Designing a minibinder against a DUF2283 protein from Corynebacterium aquilae

The target is a DUF2283 domain-containing protein from Corynebacterium aquilae. The site is a stretch of beta strands and connecting loops, where hydrophobic side chains lie among acidic ones. The binder is an 87-residue helical miniprotein.

Target sequence: MSFHVTQNTELDVAYIQLNSNPIAQSREIGQTLIVDVDKFDQAVGVELLSLSHIPLPEDIEKLAHVNKNDVAQLKMGLQTIQRSSVSSGSPTNRSRVDATTQTPTLDPC

Starting binder sequence: NLFKRMEELIKELAEDSPFFNDVAKEFEENGGNFSEAKDEEEQLEVLMKIMKKMLKAYKKYRKENGKDSKAFKEFRKFIREILQELQ

Backbone model:
Amino acid sequence: MSFHVTQNTELDVAYIQLNSNPIAQSREIGQTLIVDVDKFDQAVGVELLSLSHIPLPEDIEKLAHVNKNDVAQLKMGLQTIQRSSVSSGSPTNRSRVDATTQTPTLDPC
Amino acid sequence: NLFKRMEELIKELAEDSPFFNDVAKEFEENGGNFSEAKDEEEQLEVLMKIMKKMLKAYKKYRKENGKDSKAFKEFRKFIREILQELQ
């Protein structure tokens, strides 16, 4: 519920909401990355002003404290945005399903 | 609504950055298109056109200035609202 990703490829922007804590301030890295934090400097959301340069989770963790419970969601949010950007024209194996894709890697365990 | 909020933001942003002078001009030119739009889809196309220009100007502003003024913090809130509306 509190976690969601919004993005628009036409506008070339995205927002990852990690939790529902009120935003107290924002911190900026470079030209395209902004992290919203609560009053305890814990990350609330991440704004990307470019979908062609998606940060690593580590870049965000260096800028703000990410709650232990939100780290997996942050990684998932970035992957979601990256998959949308890559699938539109990437030279990756996206056009070819291989053994490492989500479906073949969903073994019975 | 979104058109009025966008107009207010553009005025404030143009006070802080010359990069938004062209945006303000385009907004005035497209104001007639918004009023004359046949349906919500055409209105959205006009809003999207202006929004693209606002975001382009914002990225230029950040490259040269590196810090957001109060007006640009309000623009960021508007970006989040637009993303949710377009979802």

Every structure and every effect on binding described here comes from computation, not experiment.

At the start, the binder's helix 3 lays M48, M51 and L55 against the target's L11, and Y58 against its L49. Binder K52 and K59 form salt bridges with target E10 and D12. From helix 4, R76 pairs with the target's D36 and E47, R80 also pairs with D36, and L83 rests on the strand residues around V13. Each round mutates the binder in the best design so far and is judged against that design.

1. The binder is changed by R62K+L83F+Q87L, and the prediction is severe impairment. R62 had packed on the target's E28, Q31, I34 and L49 and hydrogen-bonded to the backbone of G30 and Q31. Lysine has fewer hydrogen-bond donors, and phenylalanine may crowd the strands under L83. The model cannot place this binder reliably, however, so these remain guesses.

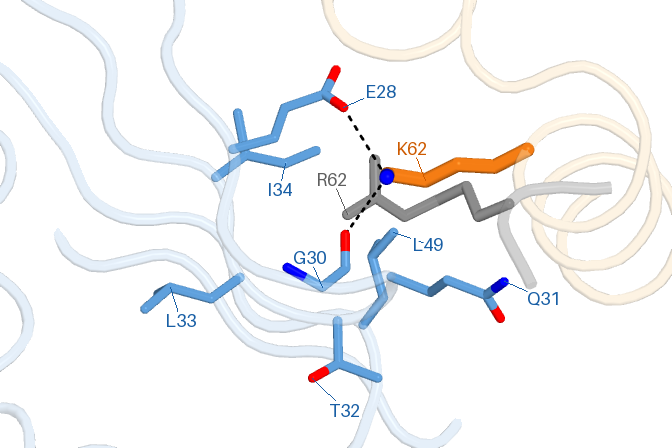
R62K near target E28, Q31, I34 and L49, with the old side chain gray, the new one orange and target residues blue. In every panel, a dashed line is a polar contact in that particular model; only those that persist from model to model count as bonds in the text.

2. The model estimates that D68Y+L86F diminishes binding. Tyrosine removes a negative charge near the target's E28 and packs on S26 and E28, which looks helpful. But F86 finds no steady partner, and binder R62 loses its hold on target I34 and the Q31 backbone, which may outweigh the gain.

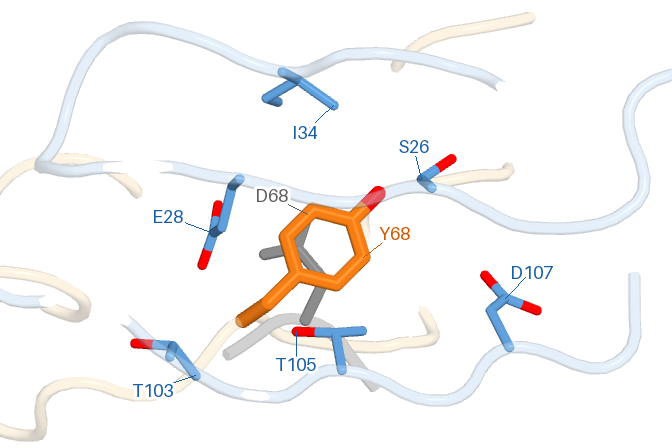
D68Y near target S26, E28 and I34, with the old binder laid onto the new pose.

3. With K52E+R80N applied, binding is expected to be greatly reduced. The salt bridges from K52 to target E10 and from R80 to target D36 both disappear, although N80 still touches the target's Y15. Losing positive charges beside acidic partners, and replacing one with an acid, is the likely cost.

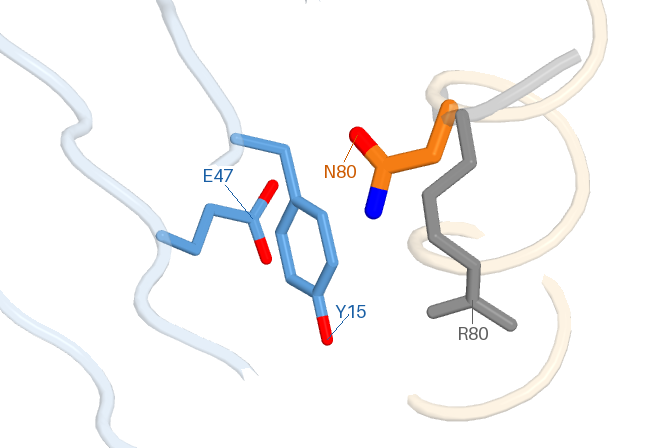
R80N near target Y15 and E47, with the old binder laid onto the new pose.

4. For Y58T+L86A, predicted binding is lower. Threonine is too short to reach the target's L49 as tyrosine did, and A86 gives up a marginal touch on target N8 and L11. Binder F72 moves onto L49, apparently without making up for the lost ring.

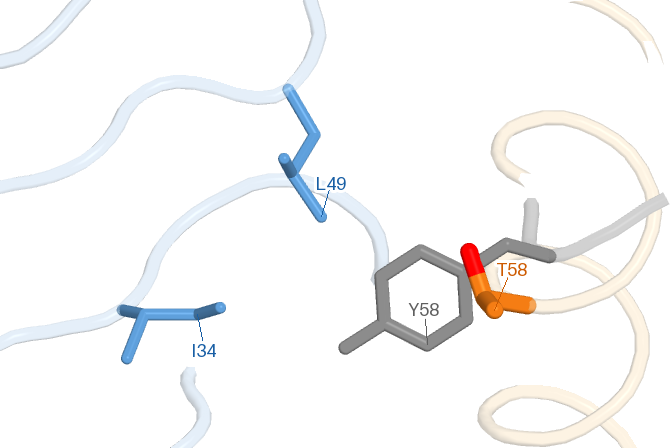
Y58T near target I34 and L49.

5. There is reason to expect that R62L+Q84E makes binding stronger. L62 gives up arginine's backbone hydrogen bonds but still packs on the target's E28, Q31 and I34. On helix 4, where Q84 only grazed target H4 and T6, E84 packs on both and hydrogen-bonds to H4. Either mutation could be responsible, and the gain comes despite binder R76 losing its salt bridges. Both are carried forward.

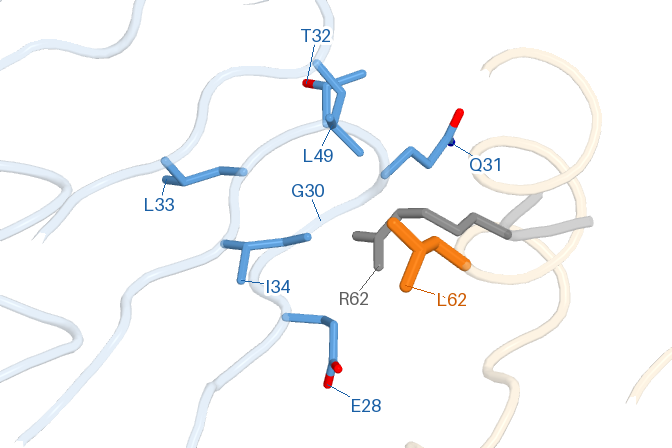
R62L near target E28, Q31, I34 and L49.

6. Next comes K59Q+L62Y, and what follows is a large predicted impairment. K59 had packed on target L49 and hydrogen-bonded to its backbone, whereas Q59 touches target Q31 instead. Y62 trades leucine's packing for a hydrogen bond to target E28. Leaving the hydrophobic I34 and L49 less covered plausibly hurts.

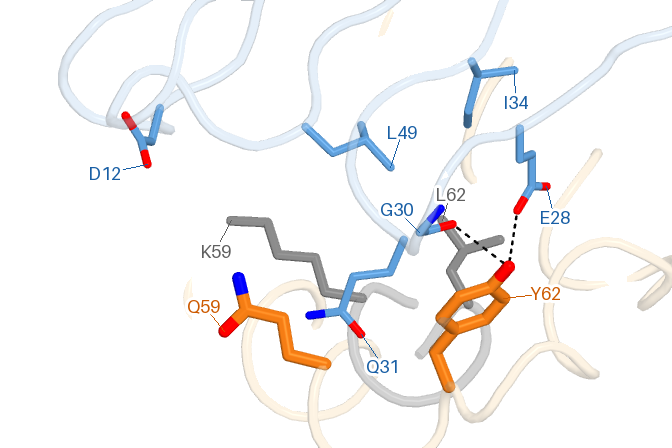
L62Y and K59Q near target D12, E28, Q31, I34 and L49.

7. By the model's estimate, Y58F+L62Q+R80K sharply diminishes binding. K80 preserves arginine's contacts with target Y15 and D36. F58 and Q62, however, both come off the target's I34, and Q62 also leaves E28. That thinner packing is a reasonable suspect, though no mutation is tested alone.

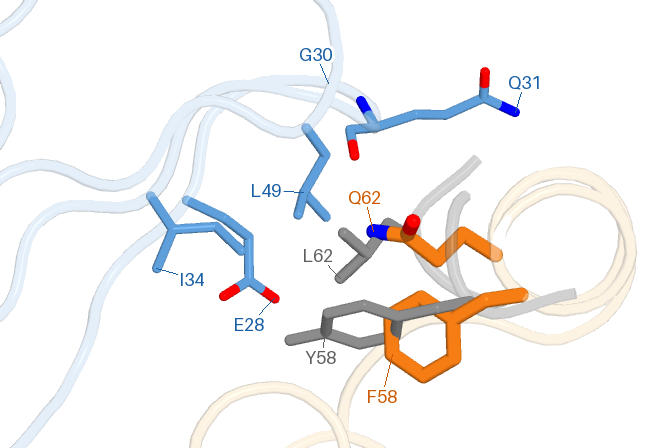
L62Q and Y58F near target E28, Q31, I34 and L49.

8. With L55A+L83Y in place, predicted binding falls steeply. Both leucines had rested on the target's V13, with L55 also covering L11 and L83 reaching from T6 to A14. Alanine may leave a gap and tyrosine may be too bulky, but no dependable pose emerges to check either idea.

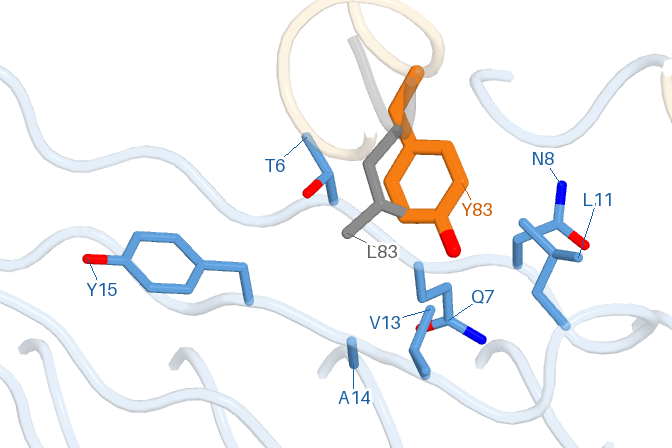
L83Y near target T6, Q7, N8, V13 and A14.

9. For E84S+Q87W, computed binding is much lower. Serine loses the glutamate's packing on target H4 and T6 and its hydrogen bond to H4. W87 settles on T6, which glutamine only brushed, but this seems a poor exchange. Binder R76 regains its salt bridges without rescuing the design.

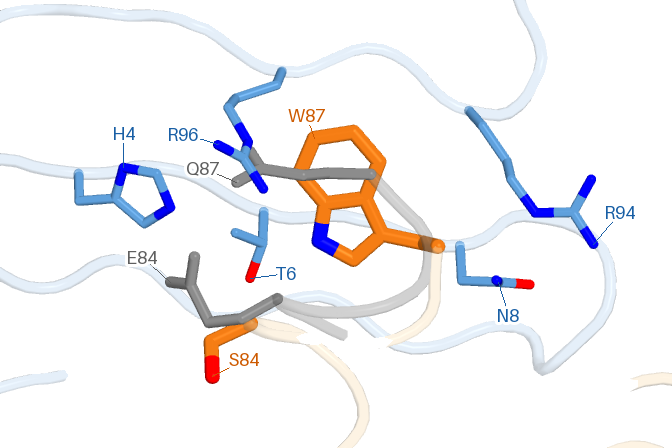
Q87W and E84S near target H4, T6 and N8.

10. We can expect K63L+E84A to make binding weaker. L63 only skims the target's Q31, where lysine had packed, and A84 loses target H4 and T6. As in the previous round, a short side chain at 84 appears unable to reach that strand, though K63L may share the blame.

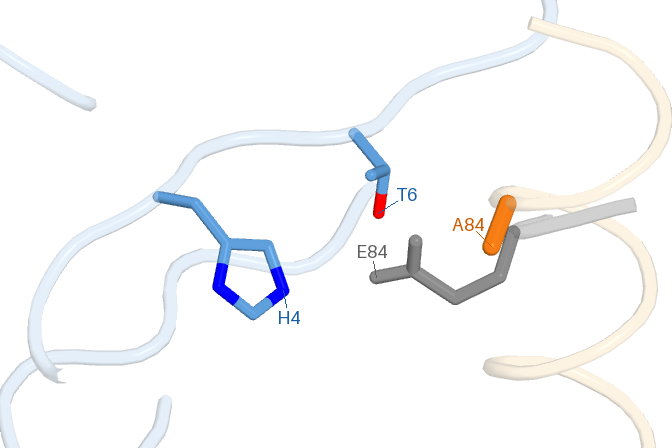
E84A near target H4 and T6.

11. The binder receives K52D+L55Y+D68N, and the predicted result is impairment. Y55 keeps leucine's contacts with target L11 and V13 and adds L49, while N68 gains a hydrogen bond to the target's S26 backbone. But D52 loses the salt bridge to target E10. As in round 3, an acid probably suits this position poorly.

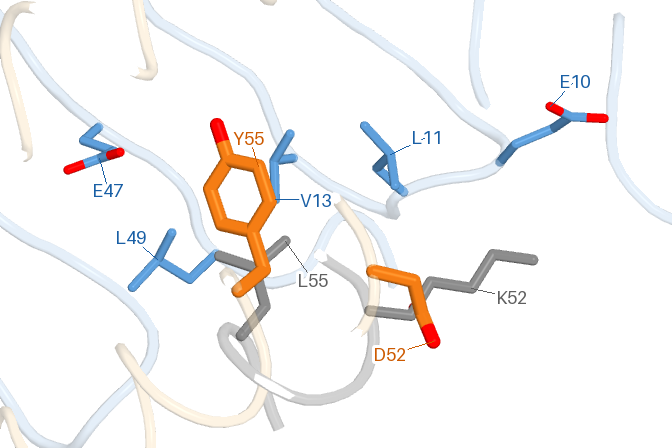
L55Y and K52D near target E10, L11, V13 and L49.

12. The model estimates that K56S+D68L+I82Y boosts binding. Where D68 had no steady partner, L68 packs on target E28 and hydrogen-bonds to it through its own backbone. The larger Y82 packs on target L11, which isoleucine hardly reached. Position 56 makes no steady contact either way. Elsewhere, binder Y58 gains a hydrogen bond to target E47, and K59 one to the L11 backbone. The credit cannot be divided, and all three mutations are carried forward.

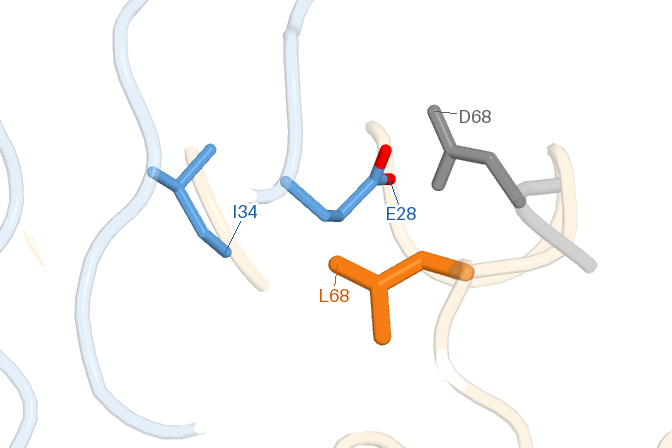
D68L near target E28 and I34, with the old binder laid onto the new pose.

13. With E8S+F34I+K63A applied, binding is predicted to be far weaker. Binder positions 8 and 34 have no steady target contact, and A63 still packs on target Q31, so local contacts explain little. The new hydrogen bonds from binder Y58 and K59 vanish, perhaps because the helices shift.

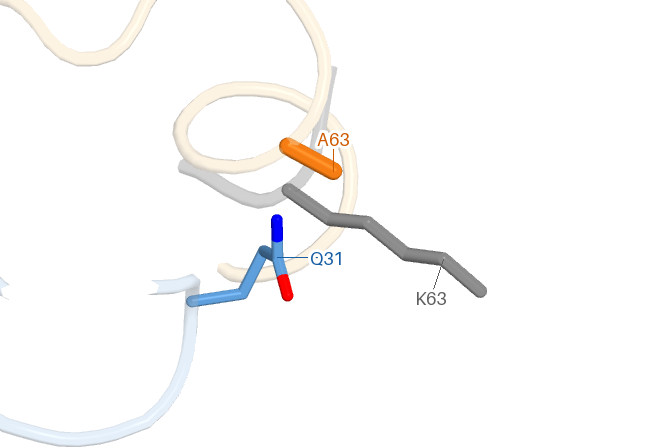
K63A near target Q31.

14. For F19K+E29A+K73N, modelled binding is much lower. None of the original residues holds the target, and N73 merely grazes its S26. Binder Y58 and K59 again lose those hydrogen bonds. Replacing phenylalanine with a charged lysine could disturb the binder's own fold, but the contacts do not establish a cause.

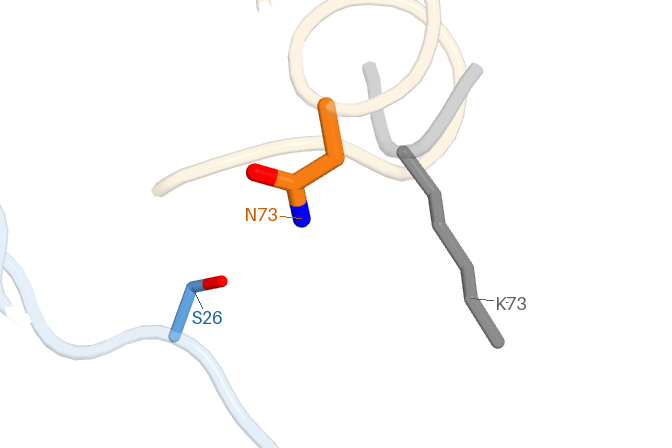
K73N near target S26.

15. There is reason to expect that L62K+I79Y+R80M makes binding much weaker. K62 keeps leucine's contacts and adds target L49 and the G30 backbone, while Y79 gains packing on target V13 and a hydrogen bond to E47. M80 stays on target Y15 but cannot form a salt bridge with D36. That loss, shared with round 3, may matter more than the added contacts.

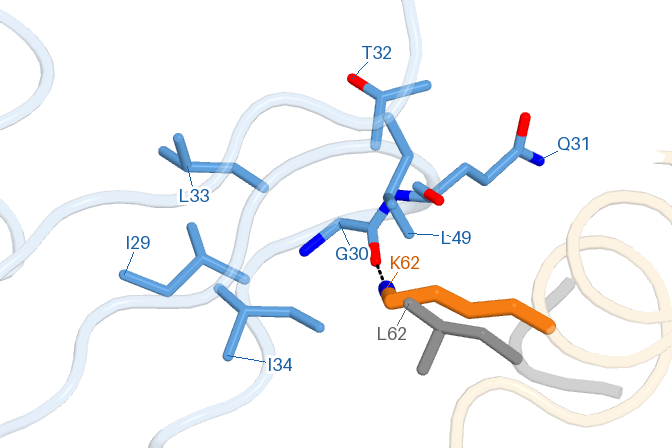
L62K near target G30, I34 and L49.

16. The binder is changed by Y58F+K59N+L62M, with severe impairment predicted. Phenylalanine lacks the hydroxyl that bonded to target E47. Asparagine lacks the charge and reach with which K59 engaged target D12 and the backbone of L11, D12 and L49. Methionine replaces the leucine on target I34. The pose is too uncertain to show which change matters.

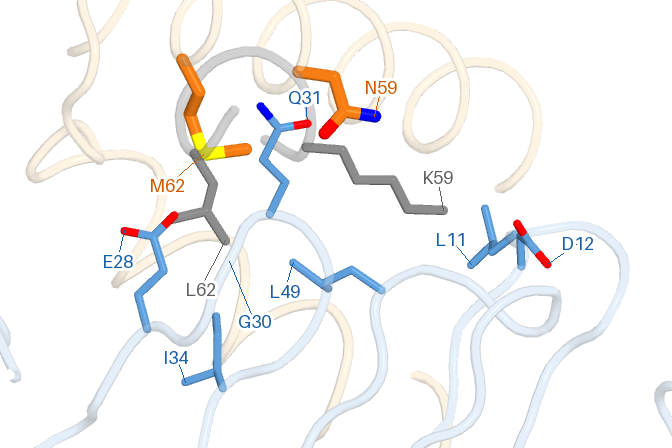
L62M and K59N near target D12, E28, I34 and L49.

17. The model estimates that M6Q+L55Q+L83I greatly diminishes binding. Q55 stays on target L11 and hydrogen-bonds to its backbone, but I83 leaves target T6, V13 and A14 for Q7 and N8. Isoleucine branches nearer the backbone than leucine and may fit this hydrophobic spot less well. Binder position 6 lies outside the interface, so any effect there would be indirect.

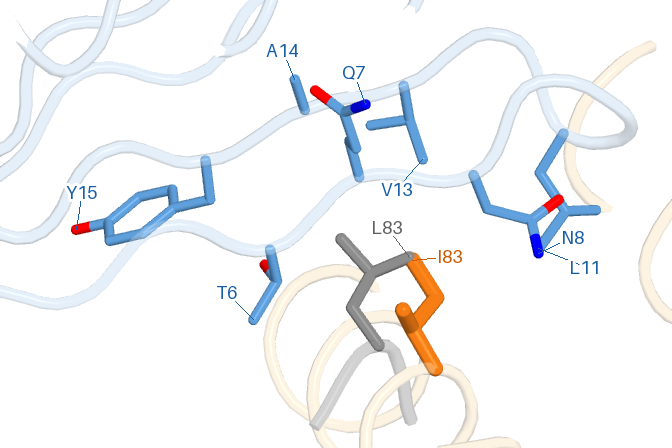
L83I near target T6, Q7, N8, V13 and A14.

18. With K67R+E84A applied, predicted binding is greatly reduced. Although R67 keeps the positive charge, it loses lysine's packing on target E28. A84 leaves target H4 and scarcely reaches T6, and binder K59 loses backbone hydrogen bonds. The result again points to a need for length at 84, without isolating it.

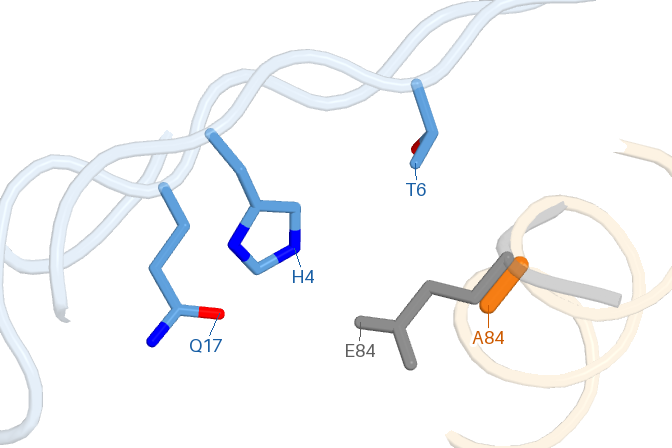
E84A near target H4 and T6.

19. For K59V+K63Y+L68Y, computed binding is far lower. Valine cannot reproduce K59's salt bridge to target D12 or its side-chain hydrogen bonds, and bulky rings replace the residues on target Q31 and E28. The model finds no convincing placement, so the loss of K59 is only a likely contributor.

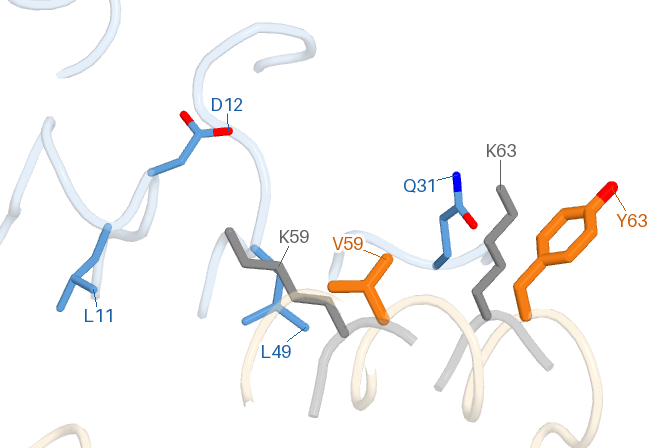
K59V and K63Y near target L11, D12, Q31 and L49.

The best design overall comes from round 12 and carries K56S+R62L+D68L+I82Y+Q84E. It is predicted to bind far better than the starting design, with a confidently modelled interface in which binder R76 again pairs with target D36 and E47.

Final binder sequence: NLFKRMEELIKELAEDSPFFNDVAKEFEENGGNFSEAKDEEEQLEVLMKIMKKMLSAYKKYLKENGKLSKAFKEFRKFIREYLEELQ

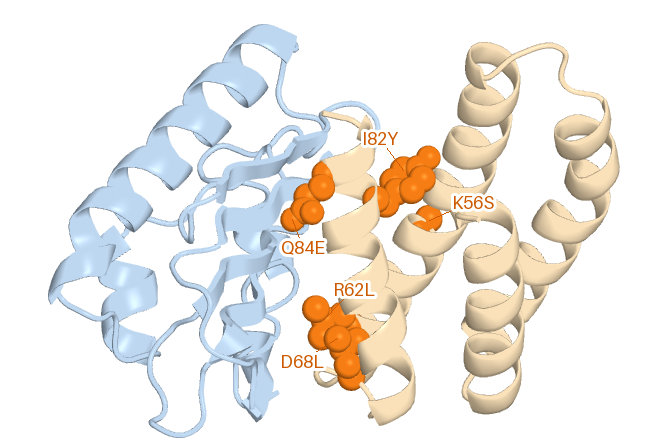
The final complex, with the target pale blue, the binder pale orange and side chains that differ from the start as orange spheres.

What does this target want from a binder? The predictions favor hydrophobic cover with well-placed positive charges around it. Binder M48, M51, L55 and Y82 cover the target's L11, L83 fits over V13 and A14, and L62 sits on I34. Y58 offers a ring to the target's L49 and a hydroxyl to E47. Long basic side chains at binder positions 52, 59, 76 and 80 meet the target's E10, D12, D36 and E47, with K59 also bonding to the target backbone. At the edges, the favored residues are leucine at 68 and lysine at 67 against target E28, and glutamate at 84 against target H4 and T6.

The predictions argue against an acid at binder position 52, loss of the positive charge at 59 or 80, short side chains at 58 or 84, and replacing leucine at 55, 62 or 83. They also counsel care with the binder's phenylalanines away from the interface. Because every round combines mutations, these preferences are inferences from recurring patterns, and whether any design really binds remains unknown.